The target was a death domain-containing protein from the sponge Amphimedon queenslandica, and the sequence used may represent a single domain of it. Its site combined helices and loops, where prolines, serines and aromatic residues lay among scattered charges.

Target sequence: MFSSSTPPSPLDSSPREDLWAEWLEPLTKWQTFGLFLPGIKQKDIDKIEEDKTGVESRKMGLWTKWTGVYPPGTWTDVISALKRLKENALAADIEERLRKGKVFEIKSETLKGGRIIGAT

The starting binder was an antibody Fv, numbered here sequentially along each chain: VH: EVQLVESGGGLVKPGGSLRLSCAASGFIVKDAVMNWVRQAPGKGLEWVGRIAKADSDDPTDYAAPVKGRFTISRDDSKNTLYLQMNSLKSEDTAVYYCTTLNYNFFSFSLFNYWGQGTLVTVSS VL: QSVLTQPPSVSGAPGQRVTISCTGSSSDIAGLLRIYWYQQLPGTAPKLIIYGRKTRFSGVPDRFSASKSGPSASLAITGLQAEDEADYYCQSYDMDDDFLQVFGTGTKVTVL

Predicted complex (target, then binder):
Amino acid sequence: MFSSSTPPSPLDSSPREDLWAEWLEPLTKWQTFGLFLPGIKQKDIDKIEEDKTGVESRKMGLWTKWTGVYPPGTWTDVISALKRLKENALAADIEERLRKGKVFEIKSETLKGGRIIGAT
Amino acid sequence: EVQLVESGGGLVKPGGSLRLSCAASGFIVKDAVMNWVRQAPGKGLEWVGRIAKADSDDPTDYAAPVKGRFTISRDDSKNTLYLQMNSLKSEDTAVYYCTTLNYNFFSFSLFNYWGQGTLVTVSS
Amino acid sequence: QSVLTQPPSVSGAPGQRVTISCTGSSSDIAGLLRIYWYQQLPGTAPKLIIYGRKTRFSGVPDRFSASKSGPSASLAITGLQAEDEADYYCQSYDMDDDFLQVFGTGTKVTVL
């Protein structure tokens, strides 16, 4: 039988809502960034622009849409999209945070808002 | 403990219909992307289709060989996924699995489970 | 349409290393960032063993590893054991066709 689990690579993990908001705060060109994420189409960008106002709300709309797209999105996808957008300094900052394991740090409010698996 | 249990397989004549069920426990089906995957006897795995989470605008997607003949649905009150198979052909003979592959933000890992499979035989 | 091609079979003696290739039919397999590897023991459902670039799924021993080089992905099993005898599948998505799932053709691993 297989032994106990090990933590996933940070790059293979999906962006948690609070980290997406915090780590992508400097990003303003969210439309082109979104189009570089696998599974996001122009129609999604248009709907977010129609439904939300302001860059921060629109980036969170992007997170909501993208984390529901199949297959699950990952930090690797975010880094690739930022590099295609020429946001190399931001990509490097996020890569450093991932290398240091910051994705595994959890704020207490985030834990309390989490979904309970097995409630059926 | 997460479980997926398929049922409803059996023998059916070409042109017939069959509905498979996948009863889930240990998680809420409507909050997950769910898939059907089949395996013809002695052959490899073949994706059949998927249904998006209930709060998603994404369409239900199907593999080309079954599009228009198969329909995936779920019943939230029973926490059960369904595969309605119409106009069955001999090449639809396979073990059918329900499976899920979703990210769990609290375990920082993929949520991947498979049922045991249910055999569908299409034969005259 | 994307096809993921694997060798039909590979074999090795106990303790040896075997590798299983997974090659896309198009030049875009190098852009398939989401490669998944499944083990299917005889008479059982598949189970996920590796995902992402090289992340082992819960409980998978470190003698299983994966890599990607150009248009190909590979699964390696070192220290081959009798219980590793199974069918192995890679799986990815057709990025040009609404992310439809694509399974590899499958590889039977035989332990000699």
């Amino acid at each position: 039988m297989f032994s106990s689990s090990t933590p996933p690579s940070p790059l293979d993990s999906s962006p948690r809502e609070d980290l997406w908001a915090e780590w992508l705060e400097p990003l303003t060109k969210w439309q082109t960034f979104g189009l570089f994420l696998p599974g996001i189409k122009q129609k999604d960008i248009d709907k977010i622009e129609e439904d939300k106002t302001g860059v921060e709300s629109r980036k969170m709309g992007l997170w909501t849409k993208w984390t529901g797209v199949y297959p699950p999105g990952t930090w690797t996808d975010v880094i690739s999209a930022l590099k295609r957008l020429k946001e190399n300094a931001l990509a490097a900052d996020i890569e450093e945070r991932l290398r240091k394991g910051k994705v595994f740090e959890i704020k207490s409010e985030t834990l309390k808002g989490g979904r309970i698996i097995g409630a059926t | 403990e997460v479980q997926l249990v398929e049922s409803g397989g059996g023998l059916v004549k070409p042109g017939g219909s069959l509905r498979l069920s996948c009863a889930a426990s240990g998680f809420i089906v409507k909050d997950a992307v769910m898939n059907w995957v089949r395996q013809a006897p002695g052959k490899g795995l073949e994706w059949v289709g998927r249904i998006a989470k209930a709060d998603s605008d994404d369409p239900t997607d199907y593999a080309a060989p079954v599009k228009g003949r198969f329909t995936i649905s779920r019943d939230d009150s029973k926490n059960t996924l369904y595969l309605q198979m119409n106009s069955l052909k001999s090449e639809d003979t396979a073990v059918y699995y329900c499976t899920t592959l979703n990210y769990n933000f609290f375990s920082f890992s993929l949520f991947n489970y498979w049922g045991q499979g249910t055999l569908v035989t299409v034969s005259s | 349409q994307s096809v993921l091609t694997q060798p039909p079979s590979v074999s090795g003696a106990p303790g040896q290393r075997v590798t299983i290739s997974c090659t896309g039919s198009s030049s875009d397999i190098a852009g398939l960032l989401r490669i998944y590897w499944y083990q299917q023991l005889p008479g059982t459902a598949p189970k996920l063993i590796i995902y992402g670039r090289k992340t082992r799924f819960s409980g998978v021993p470190d003698r299983f590893s994966a890599s990607k080089s150009g248009p190909s992905a590979s699964l390696a099993i070192t220290g081959l054991q009798a219980e590793d005898e199974a069918d192995y599948y890679c799986q990815s998505y057709d990025m040009d066709d609404d992310f439809l799932q694509v399974f590899g053709t499958g590889t039977k691993v035989t332990v000699l």

Nothing was measured in the laboratory: every structure was predicted, and every effect was judged by calculation. Each design was built on the best one so far, the incumbent, and compared with it.

The first design, heavy-chain F108N, left predicted affinity about the same and was not kept. The model could not place the antibody reliably with either residue at this CDR-H3 position, so there were no contacts to compare.

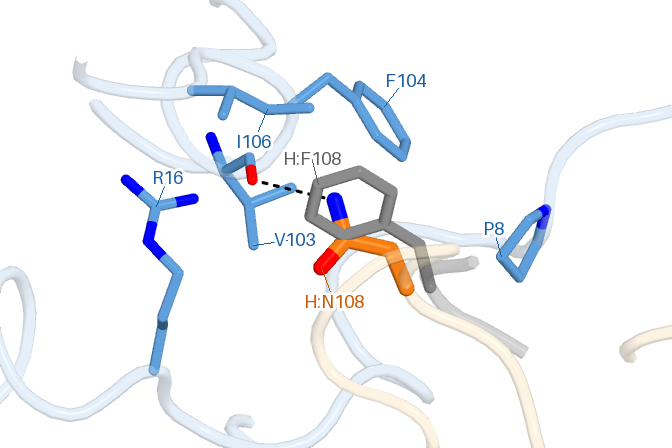
Heavy-chain F108N is shown with target P8, R16, V103, F104 and I106, with the old side chain in gray, the new one in orange and target residues in blue. The close-ups each come from a single predicted structure, whose polar contacts are dashed; a bond that most other predictions lack is treated as absent in the text.

Heavy-chain N102G + F105Y was favored by the calculation and became the incumbent. A defined binding pose emerged, in which CDR-H3 Y105 lay against target S14, W63 and T67, while G102 grazed target P72. Tyrosine suits such a partly aromatic, partly polar patch, and glycine may have given the loop room or flexibility, but the two contributions could not be separated.

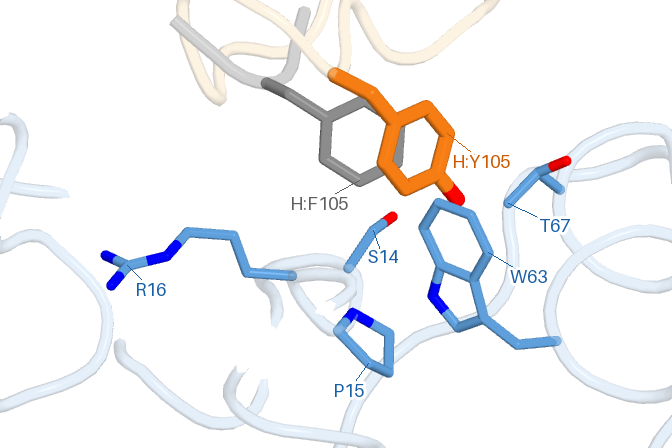
Heavy-chain F105Y is shown with target S14, P15, R16, W63 and T67.

With heavy-chain D57A + F106Y and light-chain L33N + T55H, predicted affinity fell sharply, and the design was discarded. Heavy-chain D57 had formed salt bridges with target K43 and K65, despite the nearby negative charge of D44, and heavy-chain F106 had rested on target L111 and R115. Light-chain T55 had met target P8 and hydrogen-bonded to D12, whereas light-chain L33 made only marginal contact. The mutant had no reliable pose, perhaps because several polar anchors were disturbed at once.

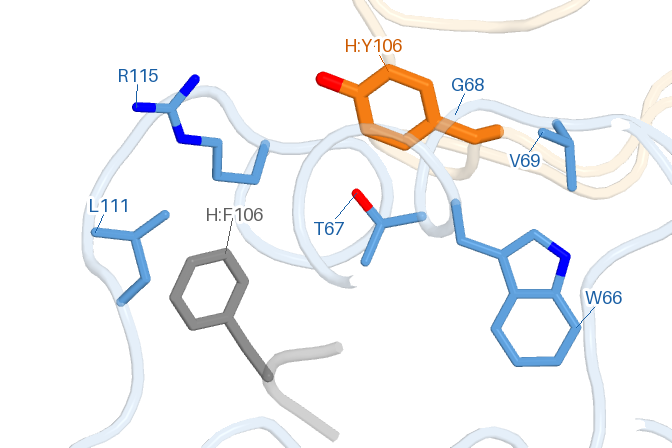
Heavy-chain F106Y is overlaid on the earlier pose, with target W66, T67, V69, L111 and R115.

Heavy-chain F106W + F108W was much less likely to bind, by the model, and the incumbent stood. F106 had contacted target L111 and R115, and F108 target R16 and I106. With tryptophan at both positions the placement became uncertain, suggesting that at least one of the larger rings was poorly accommodated.

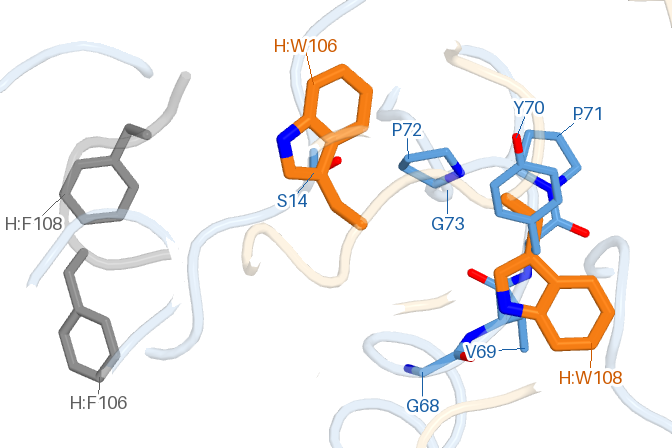
Heavy-chain F106W + F108W is overlaid on the earlier pose, with target S14 and G68 through G73.

Light-chain F99V was predicted to strengthen binding and was carried forward. In CDR-L3, phenylalanine had packed against target P38 and P71, whereas valine only brushed Y70. The contact of heavy-chain F106 with target R115 also disappeared, as did a salt bridge from light-chain D98 to target K41. These losses do not explain the gain, although a smaller side chain may have let the loop settle more easily.

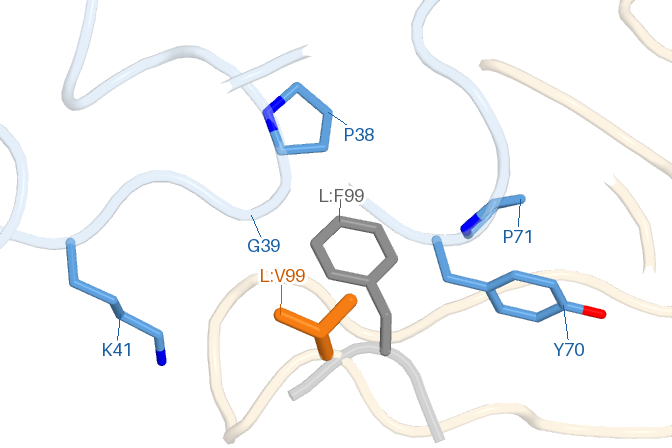
Light-chain F99V is shown with target P38, G39, K41, Y70 and P71.

The combination of heavy-chain G102R + F108I and light-chain L33Q + G52R was strongly disfavored by the calculation and was dropped. Heavy-chain G102 had skimmed target P72, and light-chain G52 target D12. Heavy-chain F108 had leaned on target R16, while light-chain L33 just reached target T76 and S80. No dependable pose remained. Long arginines may not have fitted where glycines had been, though no single mutation could be blamed.

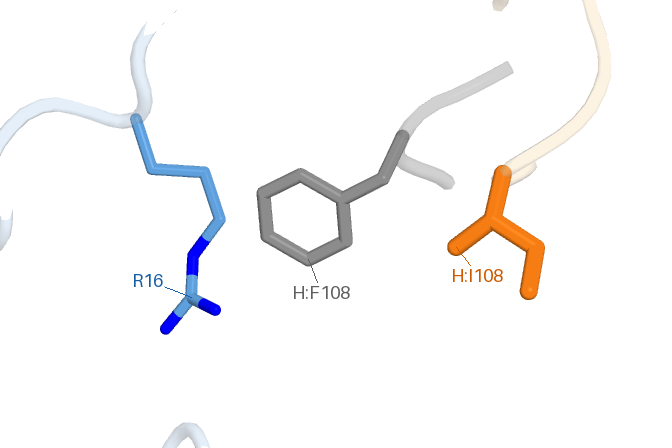
Heavy-chain F108I is overlaid on the earlier pose, with target R16.

Heavy-chain Y103P was predicted to bind far more weakly and was rejected. The tyrosine had packed against target S14 and P72, linking two separate stretches of the target, and with proline the model no longer settled on a pose. Proline both removes the aromatic surface and constrains the backbone, and either could have upset CDR-H3.

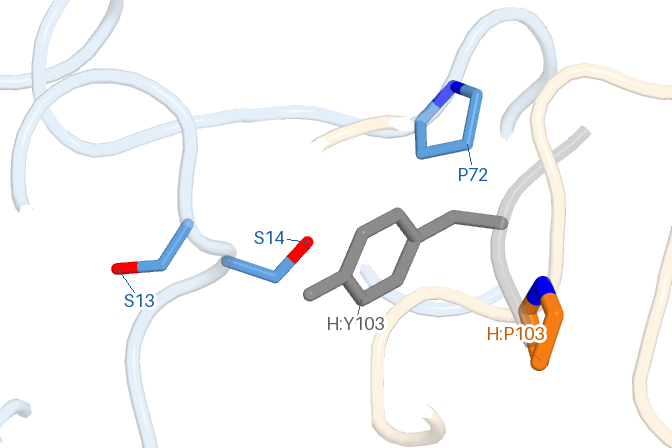
Heavy-chain Y103P is shown with target S13, S14 and P72.

After light-chain Q101T, predicted affinity fell, so glutamine stayed. Both residues made only glancing contact with target Y70, and the differences lay elsewhere. Heavy-chain F106 gained packing against target L111 and R115, but heavy-chain D58 lost its salt bridge to target K43. Light-chain R34 and T55 also lost hydrogen bonds to the target backbone at P72 and S9, respectively. The polar losses apparently outweighed the added packing.

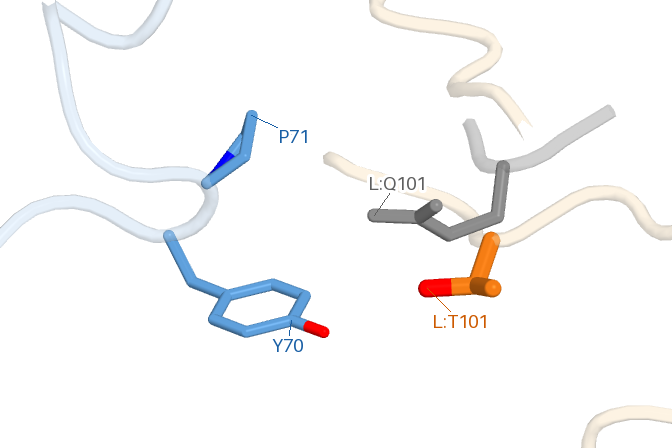
Light-chain Q101T is shown with target Y70 and P71.

Heavy-chain V33R was predicted to weaken binding greatly and was not retained. This CDR-H1 valine had sat against the ring of target Y70, whereas the arginine variant could not be placed with confidence. A long, charged side chain was probably ill suited to that compact, nonpolar contact.

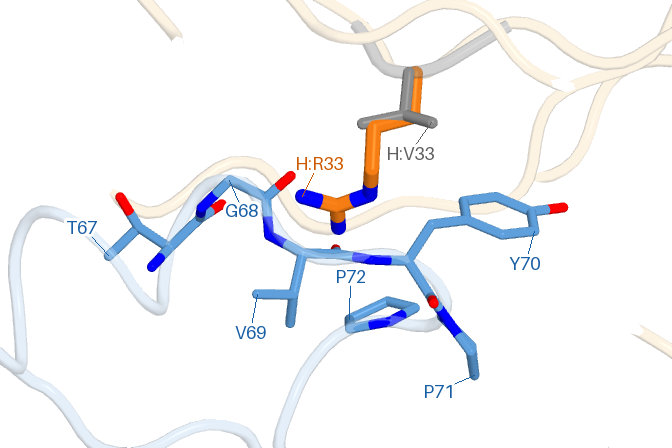
Heavy-chain V33R is overlaid on the earlier pose, with target T67 through P72.

Heavy-chain N35W + G102I with light-chain G52K + R56N made binding much less likely, by the model, and the incumbent was unchanged. Heavy-chain N35 had both packed against and hydrogen-bonded to target Y70, and light-chain R56 had hydrogen-bonded to target T6. The two glycines had lain at the edge of contact with target P72 and D12. The pose again became unreliable when they were enlarged, which is consistent with crowding, although replacing the hydrogen-bonding residues could equally have been responsible.

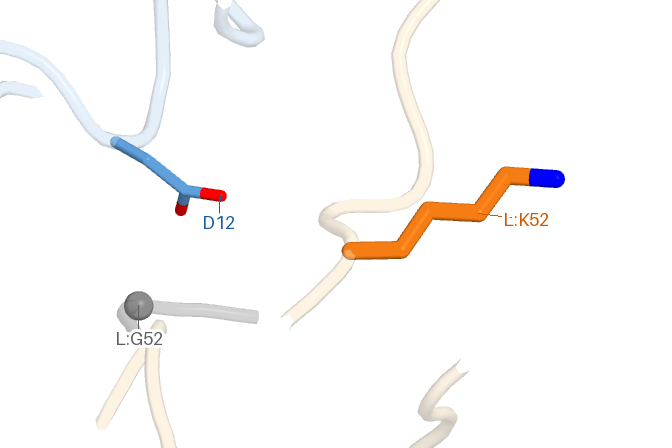
Light-chain G52K is overlaid on the earlier pose, with target D12.

With heavy-chain Y103W, predicted affinity rose sharply, giving a new incumbent. Tryptophan preserved the packing against target S14 and P72 and extended it to S13. Its broader ring probably covered this serine and proline surface more fully, and the gain came despite the loss of the hydrogen bond between light-chain R56 and target T6.

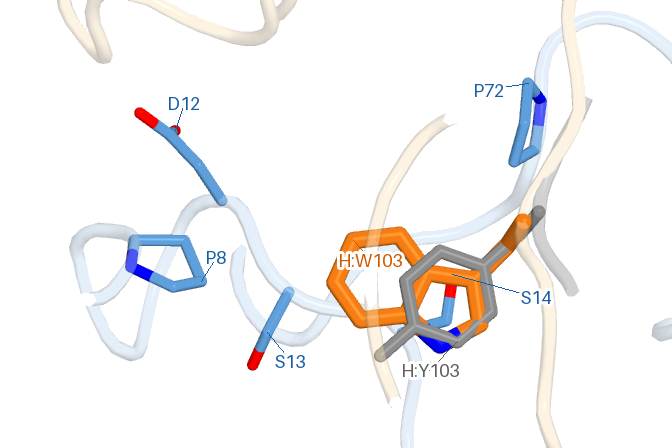
Heavy-chain Y103W is shown with target P8, D12, S13, S14 and P72.

Heavy-chain Y105F + light-chain V99I made little difference to the calculation and was not adopted. Phenylalanine kept the contacts with target S14, W63 and T67 and added P15 and R16. Isoleucine packed against target Y70, where valine had only skirted G39, Y70 and P71. Additional contact thus brought no evident benefit, and the tyrosine hydroxyl appeared dispensable here, unless the two mutations offset each other.

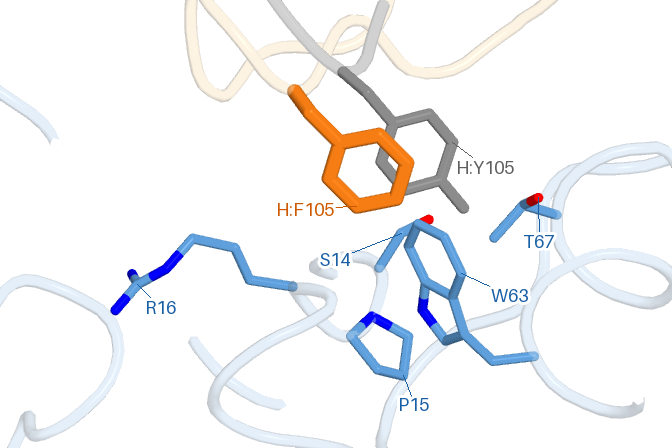
Heavy-chain Y105F is shown with target S14, P15, R16, W63 and T67.

Light-chain T55S + Y93F + M95T + D96S was predicted to bind more tightly, and all four mutations were kept. S55 preserved the hydrogen bonds to target D12 and the S9 backbone, while giving up threonine's contact with P8. F93 lay against target Y70 as well as P71, which tyrosine had already reached. T95 lost methionine's packing against target P38, and position 96 had no persistent contact before or after. Light-chain R34 also lost a hydrogen bond to the backbone of target P71. Better aromatic packing at position 93 is one possible reason for the gain, but it was not tested alone.

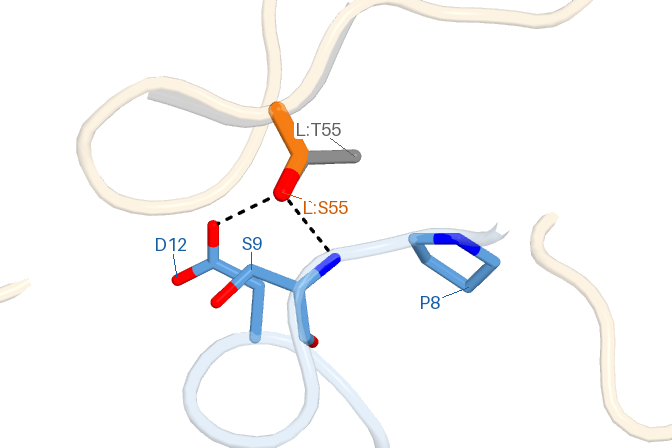
Light-chain T55S is shown with target P8, S9 and D12.

Heavy-chain F108N + light-chain R34N raised predicted affinity and replaced the incumbent. At heavy-chain position 108, packing against target R16, I117 and G118 gave way to a hydrogen bond with the V103 backbone. Light-chain N34 hydrogen-bonded to target T74 and D77, whereas arginine had only grazed P38, P71 and D77. The pose shifted as well: heavy-chain V33 moved from target Y70 to P71, heavy-chain N35 let go of Y70, and heavy-chain Y105 gained a hydrogen bond to target S14 and contact with P15. Since F108N alone had been neutral in the starting antibody, the benefit may have come from R34N, from the pair, or from the changed background.

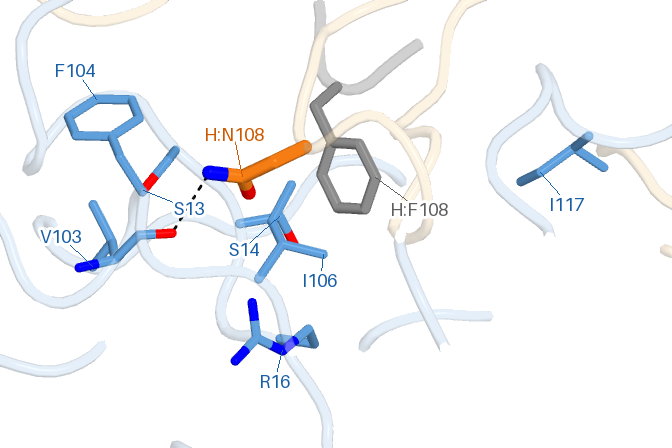
Heavy-chain F108N is shown with target R16, V103, F104, I106 and I117.

Heavy-chain F106S left modelled binding essentially unchanged, and phenylalanine was retained. The ring had rested on target G114, while serine only brushed I106. In this pose, the aromatic group evidently contributed little.

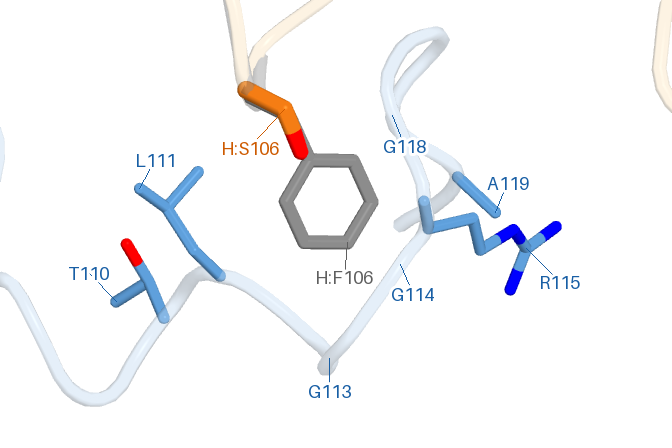
Heavy-chain F106S is shown with target L111, G113, G114, R115 and G118.

Heavy-chain W103S was disfavored by the calculation and was set aside. Serine hydrogen-bonded to target S14 and still touched P72, but lacked tryptophan's packing against S13 and S14. Heavy-chain V33 and N35 returned to target Y70, and heavy-chain Y105 lost its hydrogen bond to target S14 and its contact with R16. A small polar group apparently could not replace the broad ring.

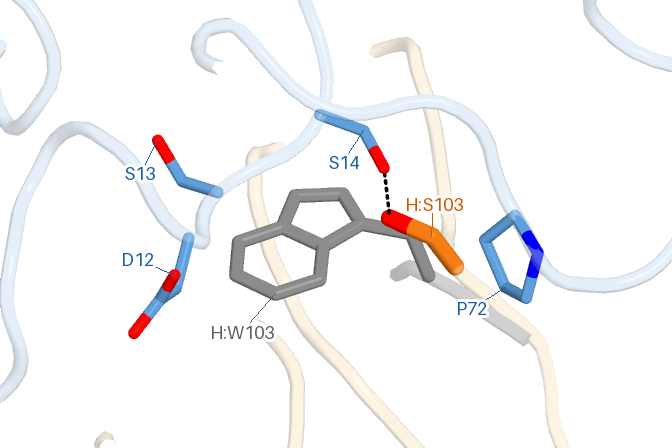
Heavy-chain W103S is shown with target D12, S13, S14 and P72.

The best design overall carried heavy-chain N102G + Y103W + F105Y + F108N and light-chain R34N + T55S + Y93F + M95T + D96S + F99V. Its interface was modelled with confidence, and it was predicted to bind far more tightly than the starting antibody.

Final sequence: VH: EVQLVESGGGLVKPGGSLRLSCAASGFIVKDAVMNWVRQAPGKGLEWVGRIAKADSDDPTDYAAPVKGRFTISRDDSKNTLYLQMNSLKSEDTAVYYCTTLGWNYFSNSLFNYWGQGTLVTVSS VL: QSVLTQPPSVSGAPGQRVTISCTGSSSDIAGLLNIYWYQQLPGTAPKLIIYGRKSRFSGVPDRFSASKSGPSASLAITGLQAEDEADYYCQSFDTSDDVLQVFGTGTKVTVL

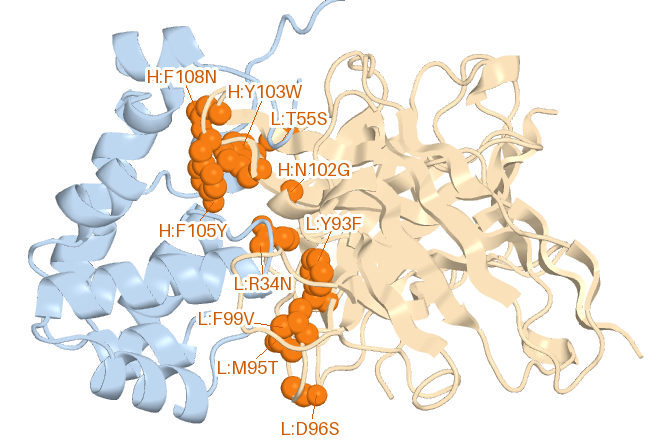
The final complex is shown with the target in pale blue, the binder in pale orange and the side chains that differ from the start as orange spheres.

Against this target, the predictions favored an aromatic CDR-H3 laid across S13 to R16 and P72. The clearest preference was at heavy-chain position 103, where tryptophan surpassed tyrosine and serine, and proline was poorly tolerated. Heavy-chain position 105 suited tyrosine or phenylalanine beside target W63, whereas the ring at heavy-chain 106 was dispensable in the final pose. Along target Y70 to P72, the favored design presented nonpolar side chains from heavy-chain V33, L101 and L110 and light-chain F93. Nearby in the light chain, valine was preferred to phenylalanine at 99, and glutamine to threonine at 101.

Around this core, the predictions favored designs with short polar side chains that had defined partners: light-chain S55 with target S9 and D12, light-chain N34 with target T74 and D77, heavy-chain N108 with the target V103 backbone, and heavy-chain D58 with target K65. None of these was tested alone in a defined pose. The calculations argued against arginine at heavy-chain 33 and, on the weaker evidence of combined mutations, against bulky replacements for heavy-chain G102 and light-chain G52 or paired tryptophans at heavy-chain 106 and 108.